Designing a nanobody against a DUF551 domain-containing protein

The target is a DUF551 domain-containing protein from Pseudomonadota.

Target sequence: MSEWQPIDTAPLDGTMVDLWVVAVPRYNAYFEKYFTDGDDQRLTDCIFEDDQWKHWTEIGDHEYDPHHEPIGDCFKPTHWMPLPEPPQ

Starting nanobody, numbered sequentially along the chain: QVQLVESGGGLVQAGDSLRVSCAGSGFPIEYFSLGWFRQAPGKEREFVASISIDGRIRYADSVRGRFTISRDNAESMMYLQMNSLKPEDTAVYYCAADPRFLGFFYREESFDYWGQGTQVTVSS

Predicted starting complex, target first:
Amino acid sequence: MSEWQPIDTAPLDGTMVDLWVVAVPRYNAYFEKYFTDGDDQRLTDCIFEDDQWKHWTEIGDHEYDPHHEPIGDCFKPTHWMPLPEPPQ
Amino acid sequence: QVQLVESGGGLVQAGDSLRVSCAGSGFPIEYFSLGWFRQAPGKEREFVASISIDGRIRYADSVRGRFTISRDNAESMMYLQMNSLKPEDTAVYYCAADPRFLGFFYREESFDYWGQGTQVTVSS
Repeated sequence: MSEWQPIDTAPLDGTMVDLWVVAVPRYNAYFEKYFTDGDDQRLTDCIFEDDQWKHWTEIGDHEYDPHHEPIGDCFKPTHWMPLPEPPQ
Repeated sequence: QVQLVESGGGLVQAGDSLRVSCAGSGFPIEYFSLGWFRQAPGKEREFVASISIDGRIRYADSVRGRFTISRDNAESMMYLQMNSLKPEDTAVYYCAADPRFLGFFYREESFDYWGQGTQVTVSS
């Protein structure tokens, strides 16, 4: 069974975890409405670093450079899960 | 009505600099994330640079360190300063706008509004 845990119980020591993030509606005053940029989703291989959650990405302002970067304000982590154990 | 018009394209030599501009009309650009894309002959349109509503800037790997995106909200302008131009930078350059904050990924399907494009040609 899935074992999602509330985000406030997550390790904050850099331990790599999966996150469940929810899309955050952001207000656009020109259109006078809220927009979301994506759907609620699982993000894999996330860490807590520099007082914020970061997700793994290979795309950014670098060349092909796998790294962690901040999740930002378009998504909010709500749950976490330990990484799966390797097969025995 | 959101309208975008590019300008400043032209023919330059390899190693030259060129600045292309994007004028927004009929709307305040500060409420939009903005981007530059380009399409070379026979290729798919590709991402070049973006600046989100909240100021996050991203560049494609092929232009990082050579191109600089900026915006002037008061003049309703976005710019792309292109330095150290190469023949492979030859393309039609498009500006684009979107009311979203551009979360994790920047693709052309992330932008709802597009200009008509301006040709940049870099000869060897």

All structures and outcomes here are computed rather than measured, so real binding may differ.

1. The first substitution is L102I, in CDR3, where the leucine only grazes target D37. The variant is predicted to bind worse than its parent, the starting design. The model cannot place it reliably, and so faint an original contact does not explain why.

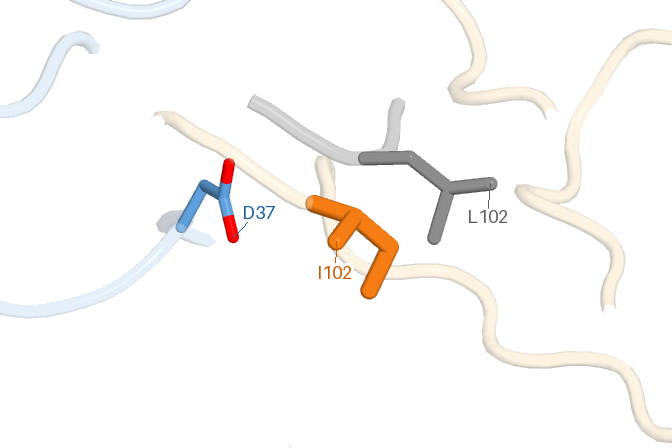
L102I beside target D37, with the old side chain in gray, the new one in orange and the target in blue. Only one of the repeated predictions is pictured each time, with dashes for its possible hydrogen bonds; the text counts only contacts that most of the models share.

2. G103Y and F104K come together in CDR3. The backbone of G103 hydrogen-bonds to target D37, while F104 rests against target L43, H55, I71 and F75. Predicted binding is worse, with no dependable pose. Lysine may suit that largely hydrophobic patch poorly, or tyrosine may crowd the loop.

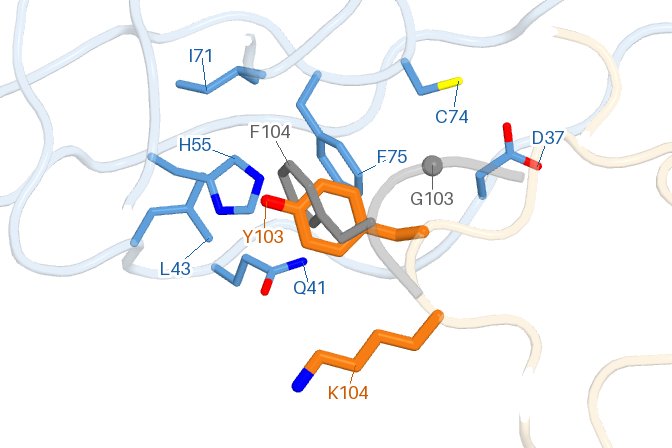
G103Y and F104K with target D37, L43, H55, I71 and F75.

3. This variant combines I53A in CDR2 with Y113L in CDR3. I53 brushes target N28, and Y113 lies against target F31. It is predicted to bind far worse, and its placement is uncertain. Lost aromatic packing or lost support for CDR2 could be responsible.

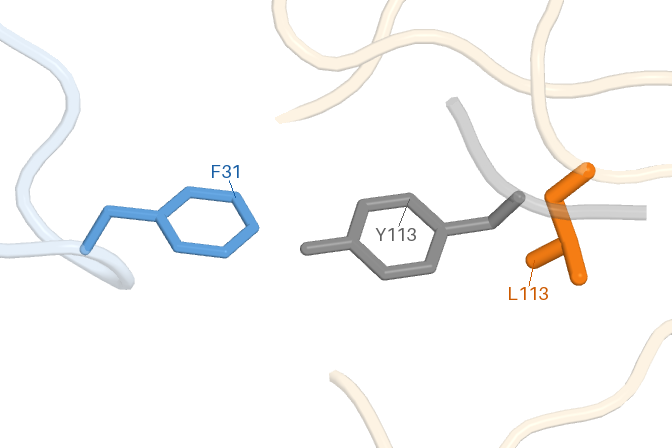
Y113L beside target F31.

4. F105Y adds a hydroxyl to a CDR3 ring that has no steady contact with the target. Predicted binding is about the same. The tyrosine just reaches target Q41, apparently too lightly to matter.

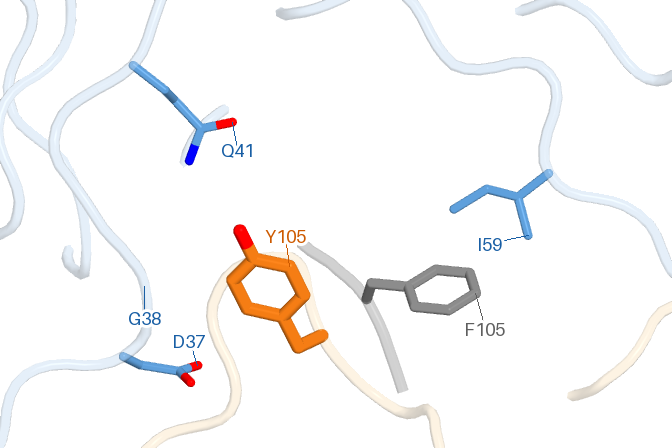
F105Y with target D37, G38, Q41 and I59.

5. G103S puts a small side chain on the glycine whose backbone bonds to target D37. The variant is predicted to bind about as well as the parent. Serine keeps that bond and adds another to D37, but binder R100 loses its packing on D37 and binder F104 leaves target I71. Gains and losses may cancel.

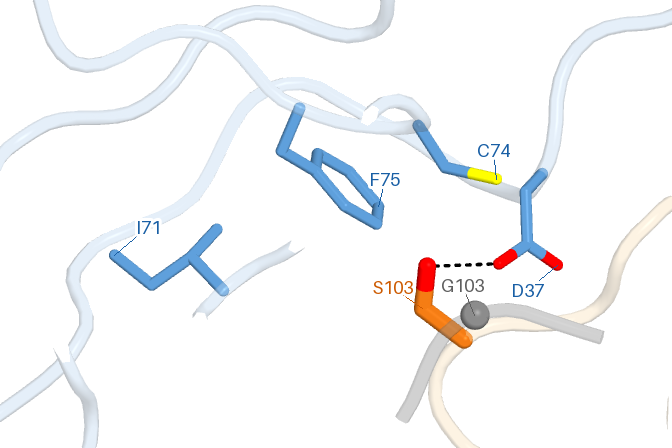
G103S with target D37, I71, C74 and F75.

6. F105S replaces the ring that lacks a steady partner with a small polar group. There is little change in predicted binding. Serine finds no partner either, while the backbone bond to target D37 shifts from binder G103 to F101, and binder Y106 meets target I59. This loop seems able to adjust.

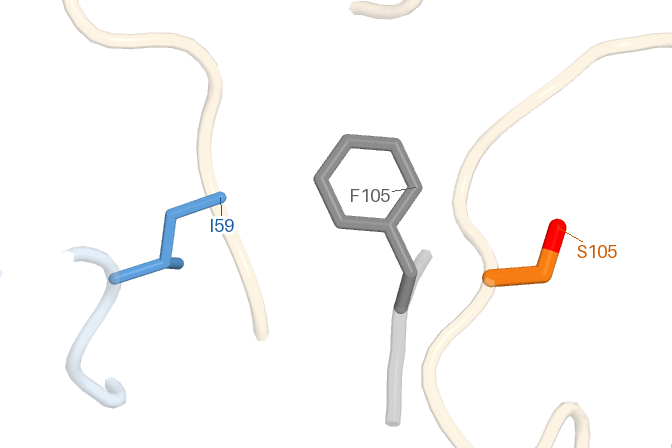
F105S near target I59.

7. R100H alters a CDR3 arginine lying against target F35, T36 and D37. Predicted binding is essentially unchanged. Histidine keeps the contacts with F35 and D37, which suggests that packing matters more here than a full positive charge.

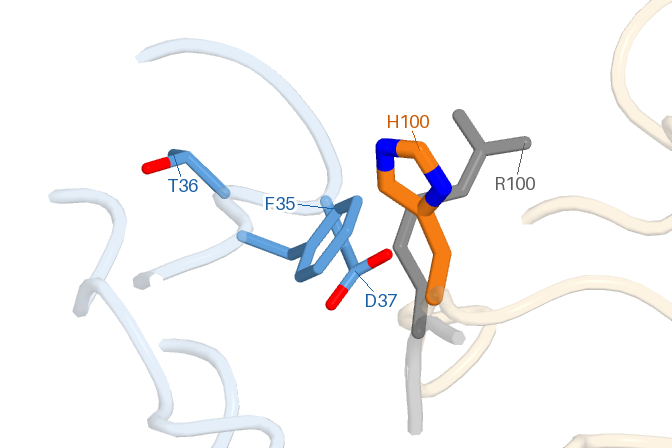
R100H with target F35, T36 and D37.

8. L102F places an aromatic ring where leucine skims target D37. The model predicts similar binding. The ring packs against D37 and binder F104 reaches target Q41, but binder R100 loses its contact with D37, perhaps an even trade.

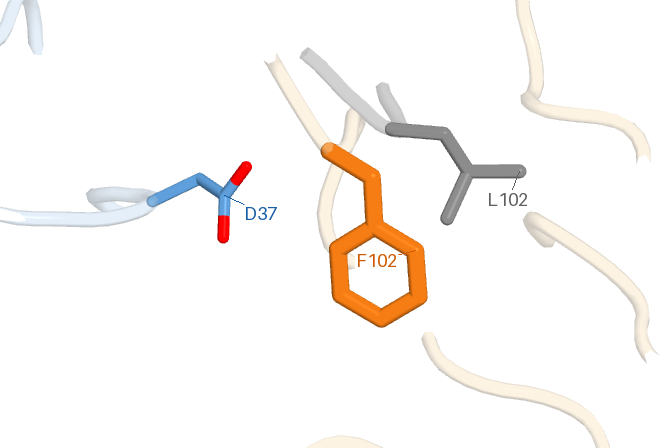
L102F beside target D37.

9. I53N makes a CDR2 residue polar where it lightly touches target N28. The variant is predicted to bind worse and has no reliable pose. Both variants lacking I53 fare poorly, so its hydrophobic bulk may support the loop, though only this one tests the position alone.

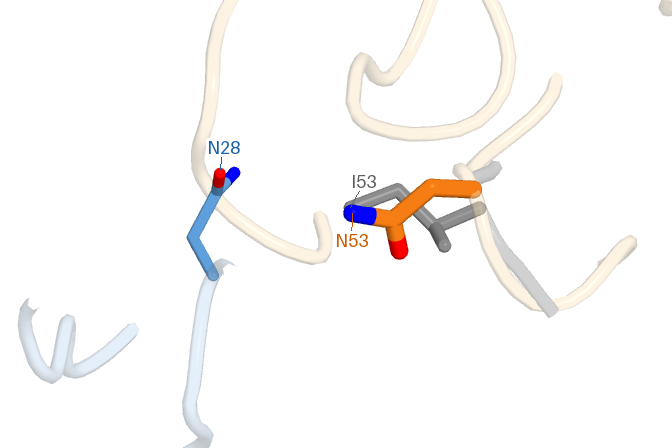
I53N beside target N28.

10. P99M is paired with G103H in CDR3. P99 makes a backbone hydrogen bond to target N28 and packs against target F31 and F35, while G103 bonds to target D37. Predicted binding worsens, and no convincing pose emerges. Losing proline's rigidity may unsettle the loop, or histidine may be too bulky at 103.

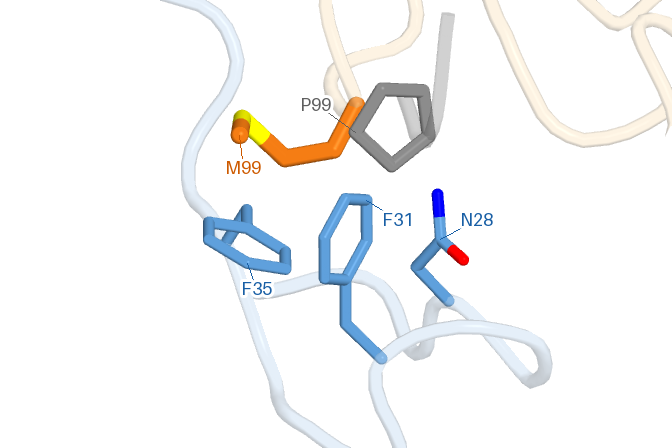
P99M with target N28, F31 and F35.

11. R58G in CDR2 accompanies F104L in CDR3. R58 scarcely touches target E69, and F104 occupies the patch of target L43, H55, I71 and F75. The variant is predicted to bind better and becomes the parent, the first change from the start. Leucine retains all four contacts, and glycine lies lightly against target I59 and G60. Binder F47 now packs on target I59, while binder Y59 forms a backbone-to-backbone hydrogen bond with target G60 and packs on target D61. Binder F27 leaves target Y30. Removing the long arginine may let the backbones approach, although neither substitution is tested alone.

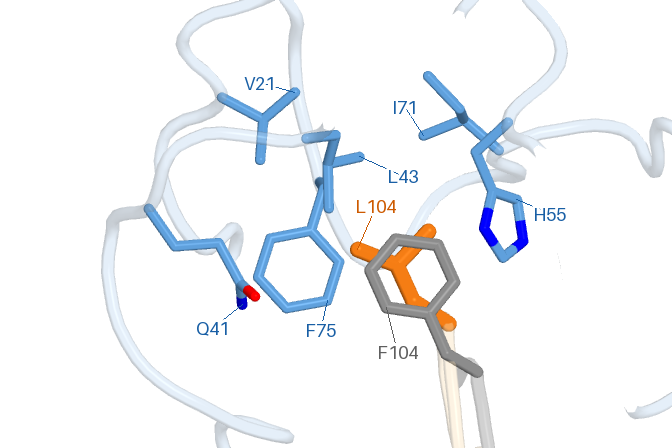
F104L with target L43, H55, I71 and F75.

12. L102I and G103S now come together. In this parent, both L102 and G103 make backbone hydrogen bonds to target D37. The pair is predicted to bind better and is carried forward. I102 only brushes target D37 and C74, but S103 keeps its backbone bond, adds a hydrogen bond to the backbone of target I71, and packs on target G72 and C74. Binder L104 also gains a backbone bond to D37. Neither substitution helped alone in the starting design, so the benefit probably depends on their pairing or on the new parent.

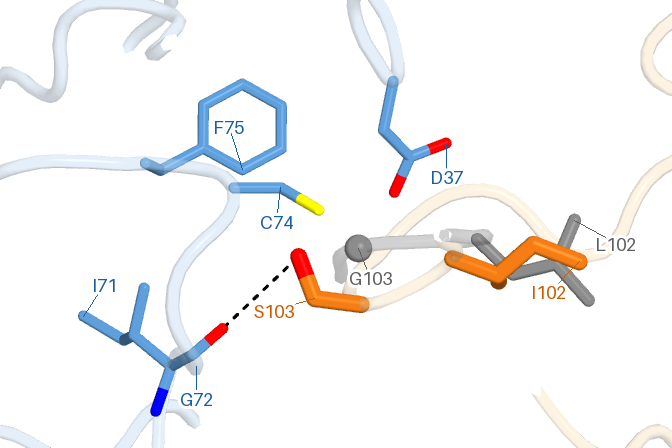
L102I and G103S with target D37, I71, G72, C74 and F75.

13. F105S is tried in the current parent, where F105 grazes target Q41. It is predicted to bind far worse, with no trustworthy pose. That slight contact does not explain the drop. Since serine was tolerated in variant 6, the altered CDR3 may have come to rely on the ring for its shape.

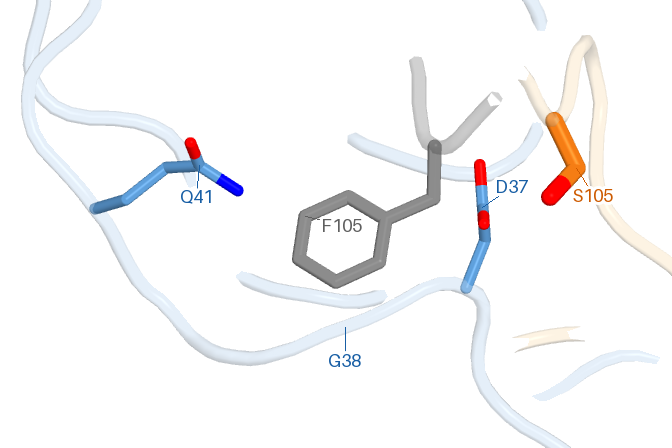
F105S overlaid on the parent's pose, with target D37, G38 and Q41.

14. G58R and I102L restore two starting residues. G58 lightly touches target I59 and G60, and I102 does the same with target D37 and C74. Predicted binding is worse. Arginine packs on target I59 and forms a salt bridge with target E69, and L102 regains its backbone bond to D37. However, binder D54 loses its salt bridge with target R26, and binder L104 loses its bond to D37. These losses may outweigh the gains, and either substitution could cause them.

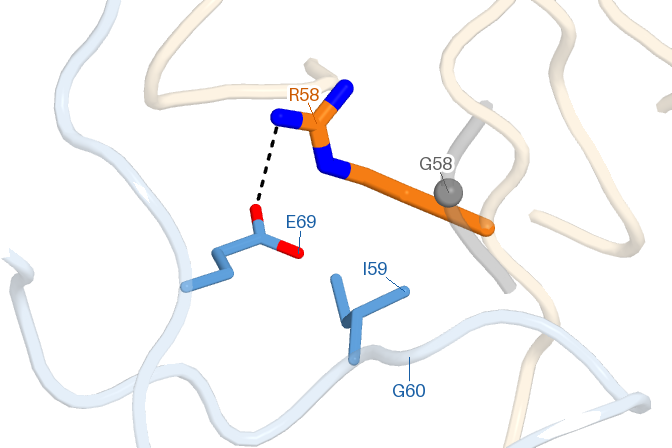
G58R with target I59, G60 and E69.

15. I57E introduces a negative charge in CDR2, where isoleucine packs against target D61. This variant is predicted to bind worse than the parent. Glutamate makes no lasting contact, plausibly because the target's aspartate repels it.

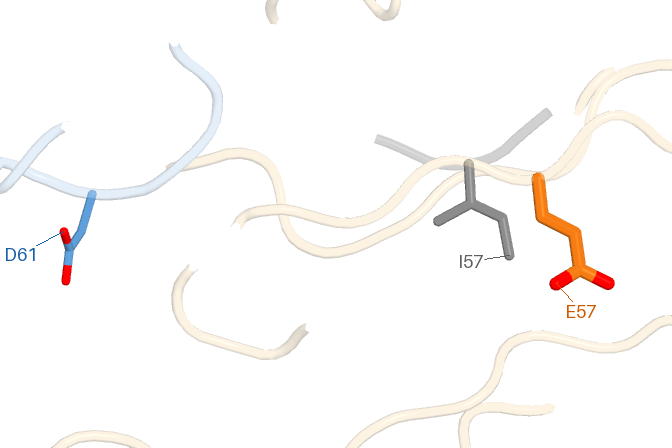
I57E beside target D61.

16. F105Y is applied to the current parent, whose F105 just reaches target Q41. The variant is predicted to bind better and is kept. Tyrosine only skims target D37, and binder R64 loses a hydrogen bond to the backbone of target E58, so the contacts do not explain the gain. The same substitution was neutral in variant 4, which points to an effect of the surrounding residues.

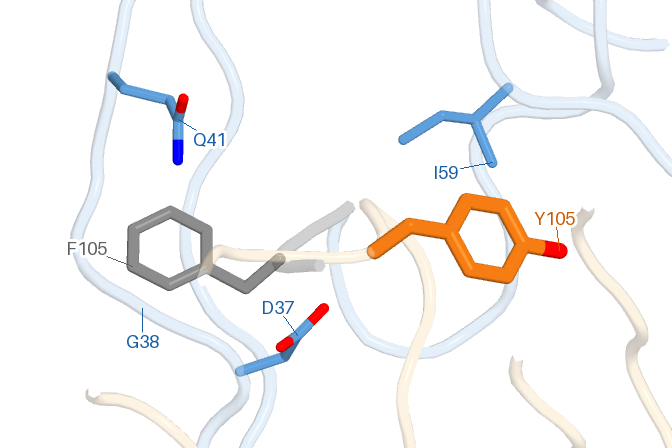
F105Y with target D37, G38, Q41 and I59.

Variant 16 is the best design overall, carrying R58G, L102I, G103S, F104L and F105Y. It is predicted to bind far better than the start, with moderate confidence in the modelled interface.

Final sequence: QVQLVESGGGLVQAGDSLRVSCAGSGFPIEYFSLGWFRQAPGKEREFVASISIDGRIGYADSVRGRFTISRDNAESMMYLQMNSLKPEDTAVYYCAADPRFISLYYREESFDYWGQGTQVTVSS

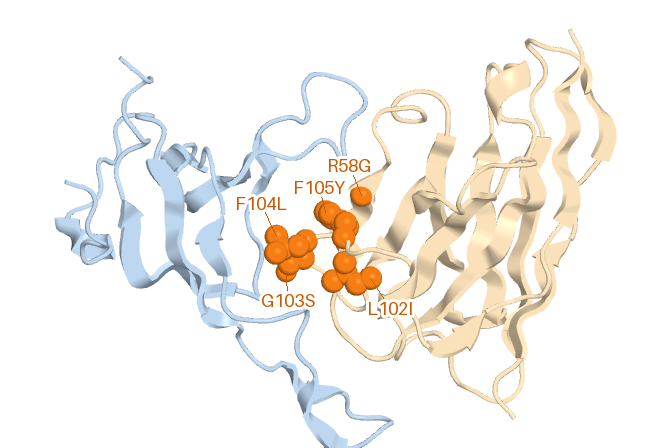
The final complex, with the target in pale blue, the binder in pale orange and side chains that differ from the start as orange spheres.

The predictions favor a binder that covers the target's aromatic residues. Binder P28, Y31 and F32 gather around target Y30, while binder P99 packs on target F31 and F35. Binder Y31 and P99 also make backbone hydrogen bonds to target N28, and binder D54 pairs with target R26.

In CDR3, the favored arrangement offers backbone hydrogen bonds to target D37, a small serine at 103 near target C74, and a hydrophobic leucine at 104 against target L43, H55 and F75. In this setting, isoleucine at 102 and an aromatic ring at 105, preferably tyrosine, complete the loop. In CDR2, the predictions favor isoleucine at 53 and 57, and glycine at 58 beside the backbone bond from binder Y59 to target G60.

They argue against asparagine at 53, a negative charge at 57, and serine at 105 once CDR3 has been altered. Bulky residues at 103, lysine at 104, arginine restored at 58, and replacement of binder P99 or Y113 also look unfavorable, though each was tested only alongside another substitution.